# Shaping a minibinder against a tetratricopeptide repeat protein

The target is a tetratricopeptide repeat-containing protein from Lachnospiraceae.

Target sequence: MNIDIPEMLIRAQELQKGGDYTYSRKLYKEFFECNDTHPLRFKALFEVADNYYHAKNYKSAKHGYEDFLEYCSVQEDVTEQESGWIDAYTKLANSRLKMIEQIVDKGKK

Starting binder sequence: SEEEAQKAVDEIIEFLDEYMGKLSAEELEEGVKKIAEKYGIDVKKLNIPEYVDRFMNRSKDEEGFSLEAAKEAAKLVDILEELNQ

Predicted complex (target, then binder):
Amino acid sequence: MNIDIPEMLIRAQELQKGGDYTYSRKLYKEFFECNDTHPLRFKALFEVADNYYHAKNYKSAKHGYEDFLEYCSVQEDVTEQESGWIDAYTKLANSRLKMIEQIVDKGKK
Amino acid sequence: SEEEAQKAVDEIIEFLDEYMGKLSAEELEEGVKKIAEKYGIDVKKLNIPEYVDRFMNRSKDEEGFSLEAAKEAAKLVDILEELNQ
Repeated sequence: MNIDIPEMLIRAQELQKGGDYTYSRKLYKEFFECNDTHPLRFKALFEVADNYYHAKNYKSAKHGYEDFLEYCSVQEDVTEQESGWIDAYTKLANSRLKMIEQIVDKGKK
Repeated sequence: SEEEAQKAVDEIIEFLDEYMGKLSAEELEEGVKKIAEKYGIDVKKLNIPEYVDRFMNRSKDEEGFSLEAAKEAAKLVDILEELNQ
């Protein structure tokens, strides 16, 4: 029902809000790599890409969102909570990919 | 104008925030269309990614890890993308 929020993720979110996108994504990536059954691993992987997005590194962000979507697509026997995170963040990742496409198109003159 | 577009965005977000989960998708769509029409805006030209960002940023830090907040953001994306088709 409620999950304890790991301190590492709280720290990563604070860094992202403060503009330290590099350190934020390193913490999110470390959490993902070290916590392969935690339901928040989906948000962590998404936020690796989203930190690249906020840093305006759209090439790396695009790859990151695509990696996230691929990771979600191969998950089996997920819990109802995990399914909720997957559904929500898959929609957000696809929206971000559309944002990146629009940004790249506007930059072409 | 950009001022009118911003007012429409704000009003649409307030409308969706108040009625999400209370109205059908069709009723929500109609409400968004009426707000856009009020400001003379074509719904298909709304910047859905920007709205998604605003909705997510309105959550407090702890809400960033809330499954309920994530589900609400996803529902908003679904509704706005359906309207933008």

All structures here are computed, and every effect on binding is predicted from them rather than measured.

## Step 1

Q: What happens if the binder takes Glu62 to Asp and Asp78 to Glu? Glu62, in a loop, has no lasting contact with the target. Asp78, on helix 4, lies against target Lys91 and forms a salt bridge with it.

A: Predicted affinity is about the same, so the starting design stays. Asp62 remains free, Glu78 keeps the salt bridge without the close packing, and binder Lys60 now meets target Gln16. Either acid seems able to pair with Lys91.

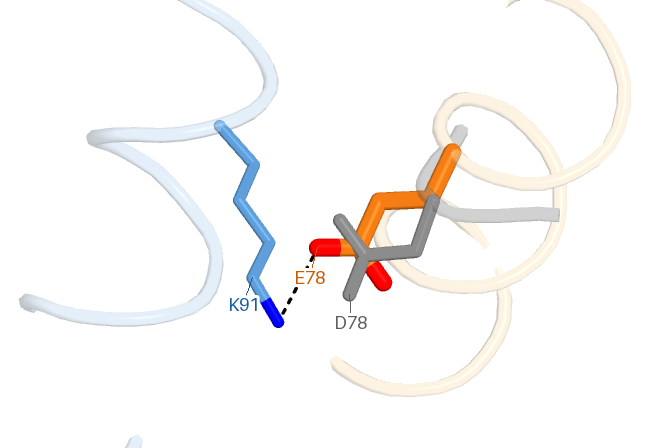
Asp78 to Glu beside target Lys91, with the old side chain gray, the new one orange and the target blue. Here and below, any dashes link polar atoms that lie close in one sampled model; the discussion ignores those that don't recur across predictions.

## Step 2

Q: How does the binder fare with Leu67 to Trp and Lys71 to Tyr, both on helix 4? Leu67 rests against target Gln81, Gly84 and Trp85, while Lys71 grazes target Gly84 and Ala88.

A: It is far inferior by the score, and both changes are dropped. The model cannot place the binder reliably. Glycine and alanine let another helix approach closely, so there may be too little room for large rings.

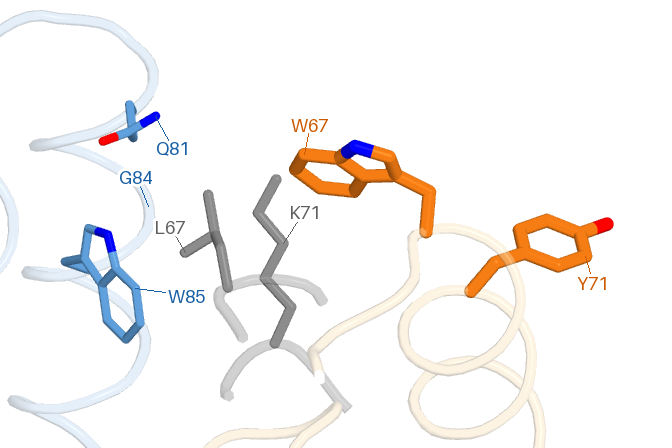
Leu67 to Trp and Lys71 to Tyr, overlaid on the earlier pose near target Gln81, Gly84 and Trp85.

## Step 3

Q: What follows from Phe65 to Arg and Ala70 to Lys? The binder's loop residue Phe65 nestles among target Ile5, Leu9, Ile10, Gln13, Leu40 and Lys43. Ala70, on helix 4, touches target Trp85.

A: Predicted affinity is far lower, and the pair is discarded. No dependable binding arrangement emerges. Both changes put positive charge against largely nonpolar surfaces, where shedding water is probably costly.

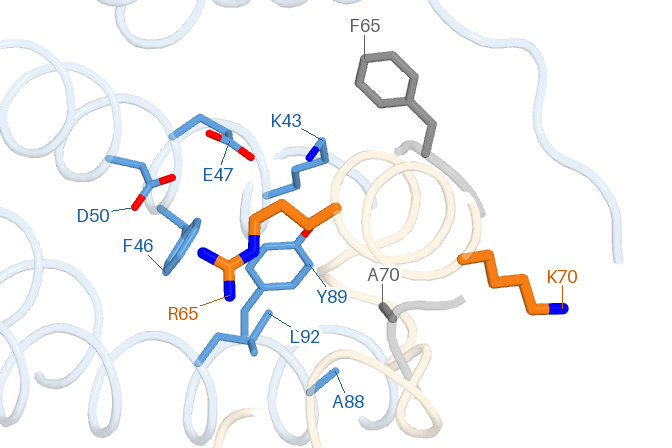
Phe65 to Arg and Ala70 to Lys, overlaid on the earlier pose with target residues including Lys43, Phe46 and Tyr89.

## Step 4

Q: What about Asn47 to Gln and Ala73 to Ser? The binder's Asn47 sits in a loop with no regular target partner, and Ala73, on helix 4, only brushes target Leu92.

A: The variant is about as likely to bind, by the model, and is not adopted. Gln47 just reaches target Lys106, and Ser73 still brushes Leu92. These modest changes at marginal contacts apparently matter little.

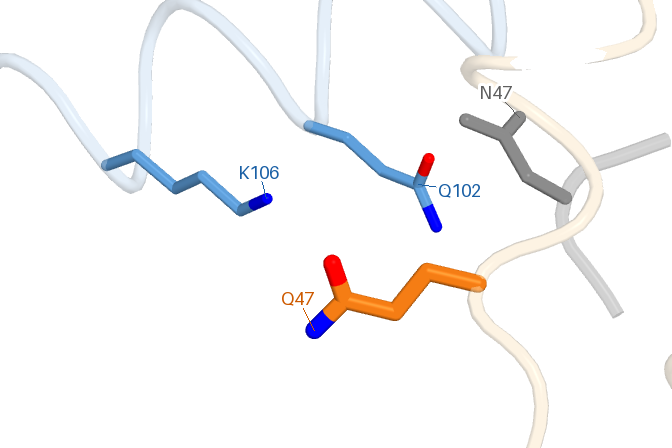
Asn47 to Gln, with target Gln102 and Lys106.

## Step 5

Q: How do the binder loop changes Asp61 to Tyr, Gly64 to Asn and Ser66 to Tyr turn out? Asp61 lies against target Lys17 in a salt bridge and makes a backbone hydrogen bond to target Gln13. Gly64 makes one to target Lys43, and Ser66 skims target Trp85.

A: By the score, the result is far inferior, and the starting design stands. Its placement is too uncertain to give new contacts. Losing the acid, restricting the backbone at glycine or crowding Trp85 could each contribute.

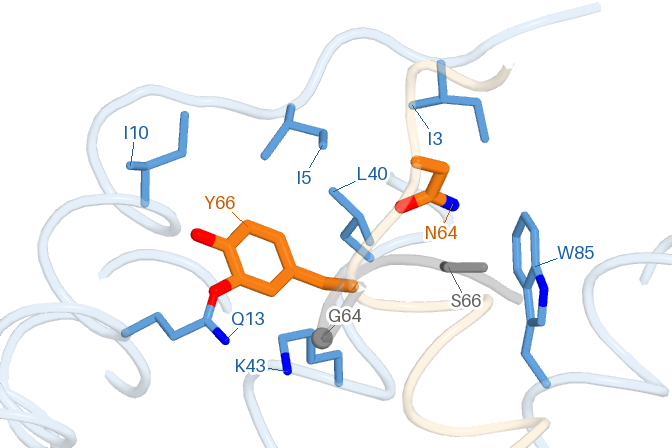
Ser66 to Tyr and Gly64 to Asn, with target residues including Gln13, Lys43 and Trp85.

## Step 6

Q: What comes of Gln6 to Lys, on binder helix 1, with Glu62 to Leu in the loop? Neither original residue touches the target consistently.

A: Predicted affinity is higher, and this becomes the best design so far. Neither new residue holds a contact, and the backbone hydrogen bonds from binder Asp61 and Gly64 to target Gln13 and Lys43 disappear. The contacts do not explain the gain.

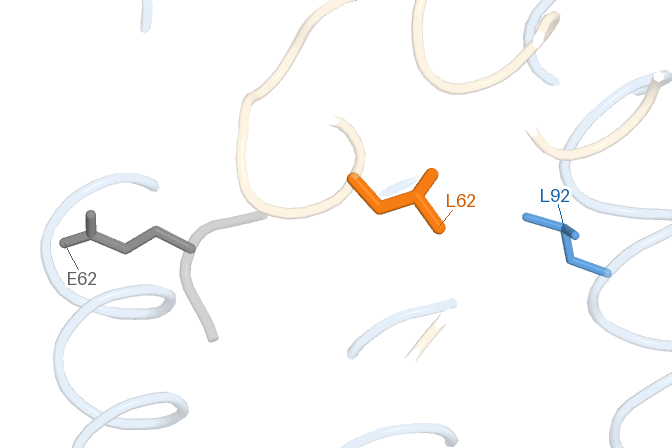
Glu62 to Leu near target Leu92, with the old binder overlaid on the new pose.

## Step 7

Q: Where do Asn47 to Gly and Ser66 to Trp lead? In the best design so far, Asn47 hydrogen-bonds to target Gln102, and Ser66 lightly touches target Trp85.

A: The model finds binding far less likely, so neither change is kept. It settles on no trustworthy complex. Glycine removes an amide side chain and tryptophan may crowd the loop beside binder Phe65, but the effects cannot be separated.

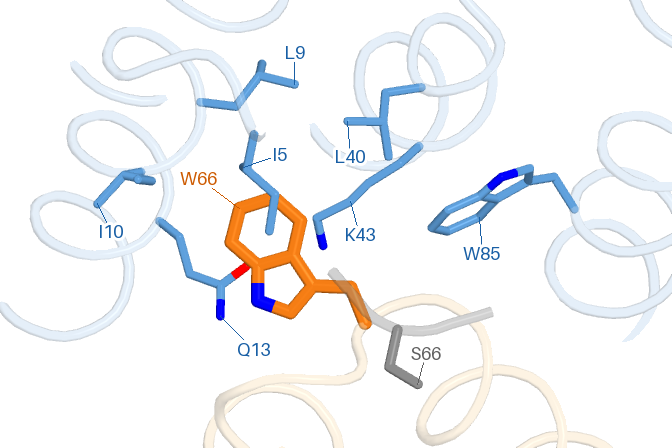
Ser66 to Trp, with target residues including Leu40, Lys43 and Trp85.

## Step 8

Q: What is the effect of Asp53 to Lys with Phe65 to Met? Asp53, on binder helix 3, forms a salt bridge with target Arg96 and both touches and hydrogen-bonds to target Tyr53. Phe65 occupies the target pocket around Leu9 and Leu40.

A: Predicted affinity is much lower, and the changes are set aside. The binder's position is unresolved. Lysine would plausibly repel Arg96, while flexible methionine may fill the pocket less well than a flat ring.

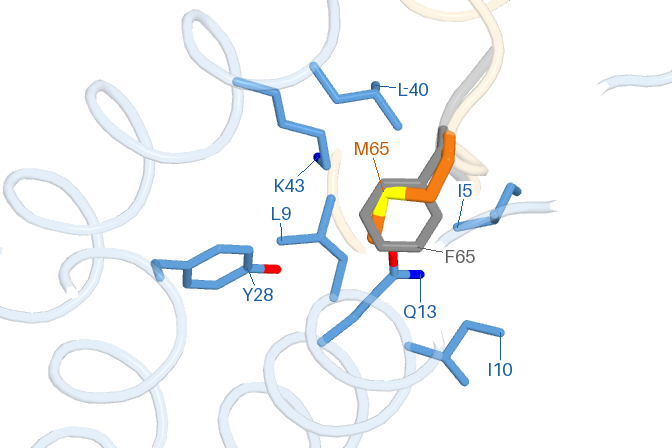
Phe65 to Met, with target residues including Ile5, Leu9, Tyr28 and Leu40.

## Step 9

Q: How does the binder respond to Val52 to Ile and Glu63 to Phe? Val52, on helix 3, sits against target Ser95. Glu63, in the loop, has no stable target contact.

A: It is inferior by the score and goes no further. Ile52 meets target Met99 instead of Ser95, and Phe63 finds no partner. An unburied aromatic ring may be a liability, though the shifted contact at 52 could also matter.

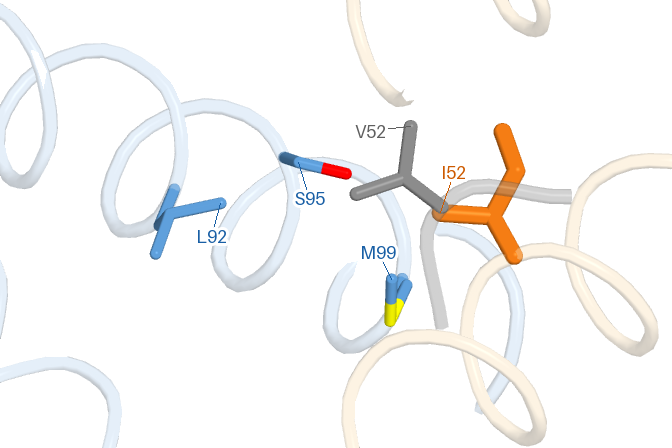
Val52 to Ile, with target Leu92, Ser95 and Met99.

## Step 10

Q: Suppose the binder's loops take Asn47 to Arg and Ser66 to Glu: what then? Asn47 has its hydrogen bond to target Gln102, and Ser66 lies at the edge of target Trp85.

A: Binding is far less likely, by the model, and the step 6 design remains. No reliable interface is predicted. Longer, charged side chains may fit poorly here, for instance by bringing an acid against the tryptophan ring.

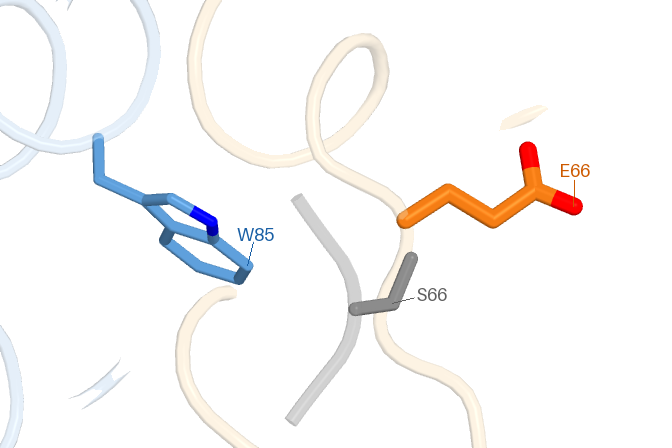
Ser66 to Glu beside target Trp85.

## Step 11

Q: What do Met56 to Leu and Ala74 to Leu do? Met56, on binder helix 3, contacts target Phe46, Leu92 and Arg96. Ala74, on helix 4, fits against target Ala88 and Lys91.

A: They give a far lower predicted affinity and are left behind. The model cannot say with confidence where this variant sits. Shape is a plausible cause, since leucine branches where methionine is slender and needs much more room than alanine.

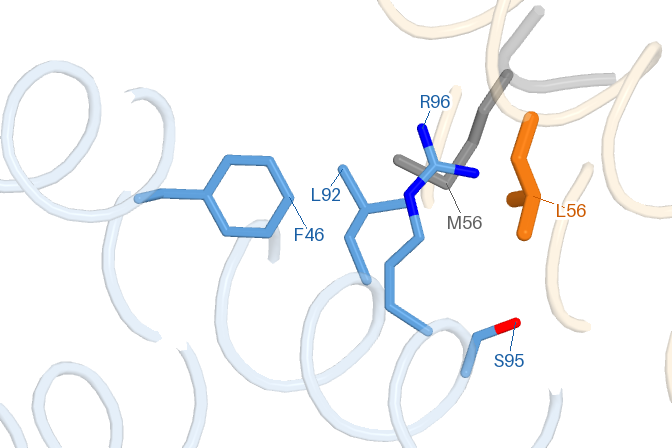
Met56 to Leu, with target Phe46, Leu92, Ser95 and Arg96.

## Step 12

Q: How does a binder with Asn57 to Ile and Glu63 to Tyr compare? Asn57, on helix 3, hydrogen-bonds to target Arg96, while Glu63 has no persistent partner.

A: The score marks it as inferior, so it is dropped. Ile57 touches target His54, and Tyr63 stays unengaged. Binder Lys60 gains a hydrogen bond to His54, but binder Asp53 loses its bond to target Tyr53. The new contacts may not repay the disruption of the polar network around Arg96.

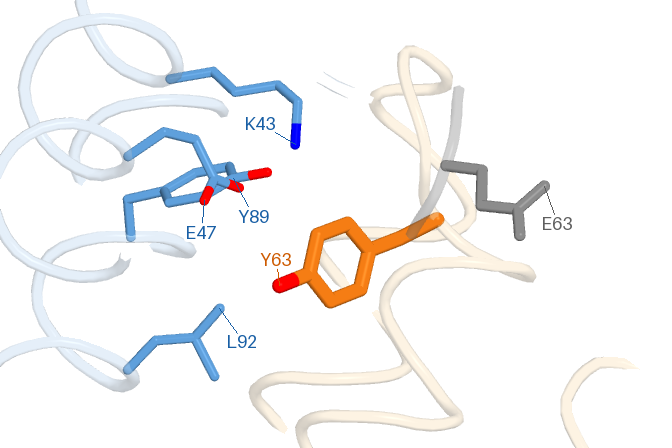
Glu63 to Tyr near target Lys43, Glu47, Tyr89 and Leu92, with the old binder overlaid on the new pose.

## Step 13

Q: What results from Asp53 to Pro and Glu81 to Gln? Binder Asp53 bonds with target Tyr53 and Arg96, while Glu81, on helix 4, only grazes target Lys98.

A: Predicted affinity is lower, and neither change carries forward. Pro53 touches Arg96 but makes neither the salt bridge nor the hydrogen bond. Gln81 loses contact, although binder Gly64 regains its backbone bond to target Lys43. Removing acids opposite basic residues probably hurts, and proline may also strain helix 3.

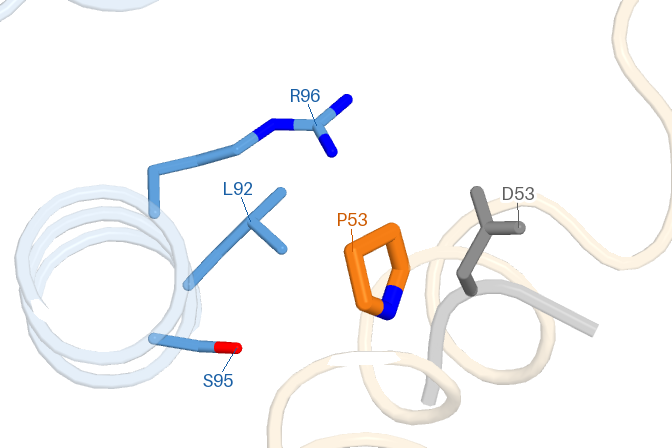
Asp53 to Pro near target Leu92, Ser95 and Arg96, with the old binder overlaid on the new pose.

## Step 14

Q: And Asp53 to Glu, together with Ala73 to Tyr? Binder Asp53 again starts out paired with target Tyr53 and Arg96, and Ala73 rests on target Leu92.

A: This variant is less likely to bind, by the model, and is not retained. Glu53 still touches target Tyr53 but lacks the hydrogen bond and salt bridge. Tyr73 holds no contact, while binder Met56 reaches target Met99. Position 53 may need aspartate's length as well as its charge, though Tyr73 could share the blame.

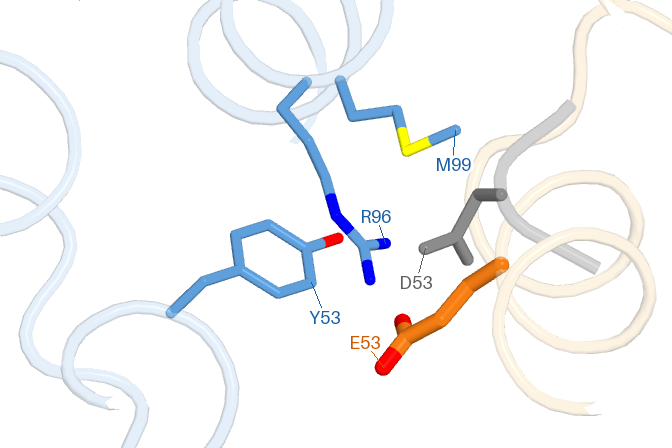
Asp53 to Glu, with target Tyr53, Arg96 and Met99.

## Step 15

Q: How do Met56 to Trp and Ala70 to Tyr play out? Binder Met56 lies against target Phe46, Leu92 and Arg96, and Ala70 against target Trp85 and Tyr89.

A: The pair is inferior by the score and is discarded. Trp56 contacts target Lys91 and Leu92 and hydrogen-bonds to target Ser95. Tyr70 keeps alanine's partners and adds a hydrogen bond to Tyr89, while binder Lys60 and Gly64 also gain contacts. However, position 56 leaves Phe46 and Arg96, binder Phe65 loses target Leu40, and binder Ala74 loses target Ala88. The larger rings seem to disturb the existing fit.

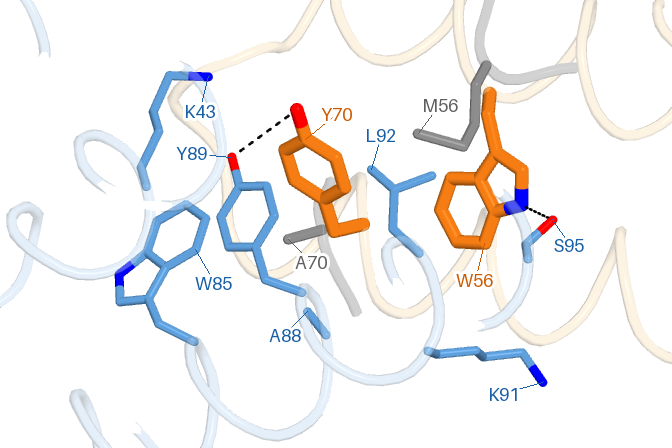
Met56 to Trp and Ala70 to Tyr, with target residues including Trp85, Tyr89, Leu92 and Ser95.

## Step 16

Q: What if the binder's loop takes Gly64 to Glu, Phe65 to Tyr and Ser66 to Leu? Gly64 faintly contacts target Gln13 and Lys43, Phe65 fills its mostly nonpolar pocket, and Ser66 brushes target Trp85.

A: Predicted affinity is far lower, leaving the step 6 design in place. The model finds no convincing placement. A buried tyrosine hydroxyl could be costly, or the larger neighbors could distort the loop that presents the ring.

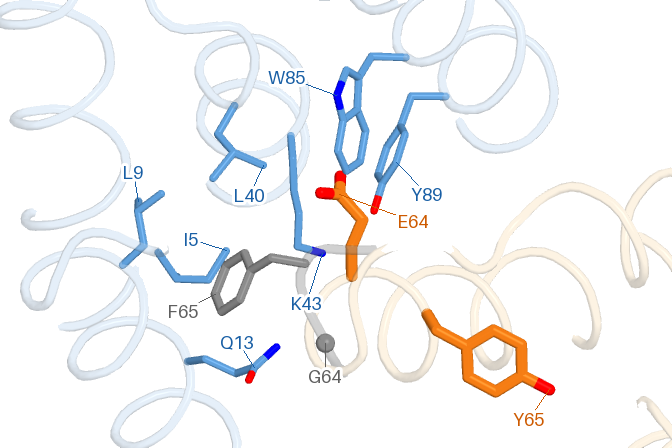
Phe65 to Tyr and Gly64 to Glu, overlaid on the earlier pose with target residues including Leu9, Gln13, Leu40 and Lys43.

## Step 17

Q: What happens with Ser1 to Gly and Ala73 to Gly? Ser1, at the binder's amino terminus, has no regular target contact, while Ala73 leans on target Leu92.

A: The design is superior by the score and becomes the best design so far. Neither glycine keeps a contact, but binder Met56 gains target Met99, Lys60 gains target Leu92, and Glu63 gains target Trp85. Removing the methyl group at 73 may let the binder settle differently, although a contribution from Gly1 cannot be excluded.

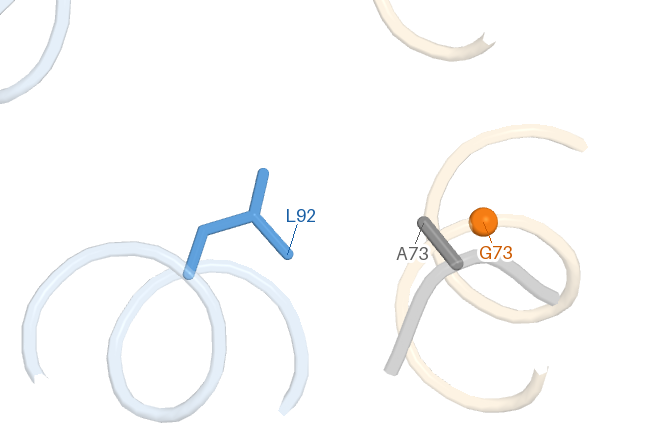
Ala73 to Gly beside target Leu92.

## Step 18

Q: How do the binder loop changes Gly21 to Asn and Glu63 to Gln fare? Gly21 has no lasting target contact. Glu63 now lies against target Lys43, Trp85 and Tyr89, with a salt bridge to Lys43 and a hydrogen bond to Tyr89.

A: By the model, binding is far less likely, and the pair is dropped. Asn21 makes no contact, and Gln63 merely grazes Tyr89. Binder Val52 and Met56 lose target Met99, Met56 picks up target Ser95, and binder Lys60 trades target Leu92 for Asp50. The lost salt bridge may matter, or the loop at 21 may depend on glycine's flexibility.

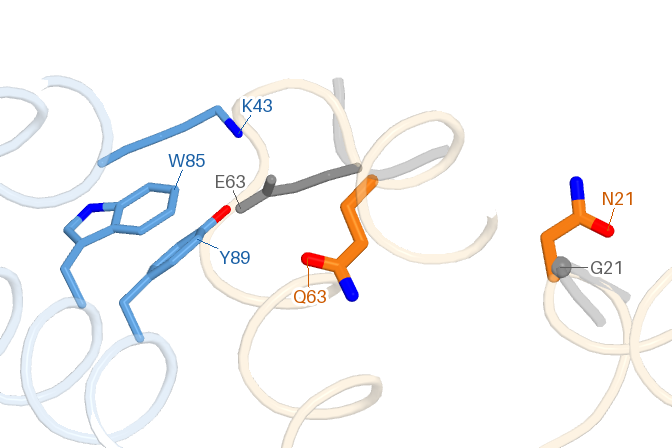
Glu63 to Gln and Gly21 to Asn, with target Lys43, Trp85 and Tyr89.

## Step 19

Q: What comes of Ala36 to Leu, Tyr51 to Phe and Glu63 to Gln? Ala36, on binder helix 2, and Tyr51, on helix 3, have no consistent target partners. Glu63 engages target Lys43, Trp85 and Tyr89.

A: Predicted affinity is far higher, and all three changes are kept. Leu36 and Phe51 stay off the target, while Gln63 gives up glutamate's contacts for a backbone hydrogen bond to target Gln13. Binder Asn47 regains its bond to target Gln102, and binder Pro49 meets target Lys98 and Met99, as binder Val52, Asp53 and Met56 leave Met99.

Since Gln63 also appears in step 18, it cannot explain both outcomes alone. The more hydrophobic Leu36 and Phe51 may adjust the binder's internal packing, and with it the face offered to the target.

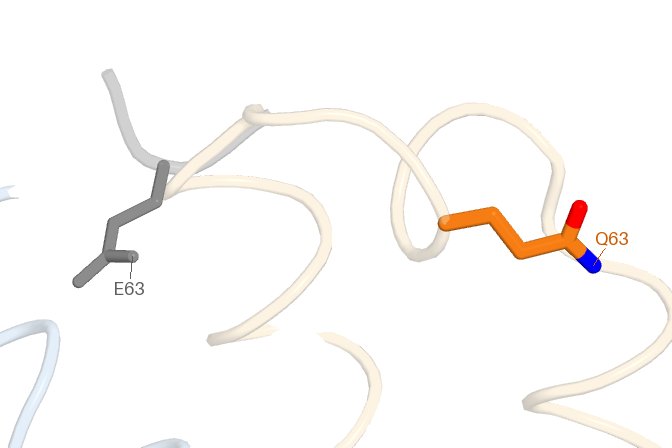
Glu63 to Gln, with the old binder overlaid on the new pose.

## What the predictions favor

The best design overall comes from step 19 and is far superior to the start by the score, with a confidently modelled interface. It carries Ser1 to Gly, Gln6 to Lys, Ala36 to Leu, Tyr51 to Phe, Glu62 to Leu, Glu63 to Gln and Ala73 to Gly.

Final binder sequence: GEEEAKKAVDEIIEFLDEYMGKLSAEELEEGVKKILEKYGIDVKKLNIPEFVDRFMNRSKDLQGFSLEAAKEGAKLVDILEELNQ

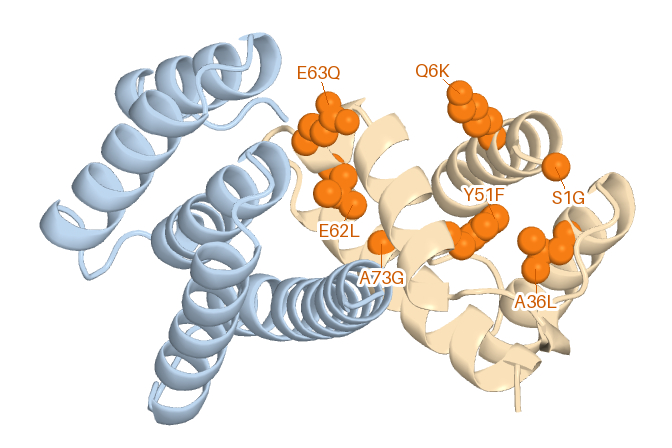
The whole final complex, with the target pale blue, the binder pale orange and side chains that differ from the start as orange spheres.

Because the changes come in groups, preferences at single positions are inferences. In the binder's loop, the predictions favor Phe65 in the target pocket of Ile5, Leu9, Gln13, Leu40 and Lys43, flanked by small Gly64 and Ser66. Backbone hydrogen bonds join binder Leu62 and Gly64 to target Lys43, and binder Gln63 to target Gln13.

On binder helix 3, they favor the short acid Asp53 facing target Tyr53 and Arg96, and flexible, nonpolar Met56 against target Phe46, Leu92 and Arg96. Binder Pro49 covers target Lys98 and Met99, and the nearby polar Asn47 bonds to target Gln102.

On binder helix 4, they favor Leu67 against target Gln81, Gly84 and Trp85, and small residues at 70, 73 and 74, with Ala70 meeting target Tyr89 and Ala74 meeting target Ala88 and Lys91. Acids at binder positions 78 and 81 pair with target Lys91 and Lys98.

The predictions disfavor charge in the nonpolar pocket, larger residues beside binder Phe65, bulk along the close-fitting face of helix 4, and replacement of binder Asp53 or Met56. The designs they prefer keep these anchors and vary residues at the edge of the interface or away from it.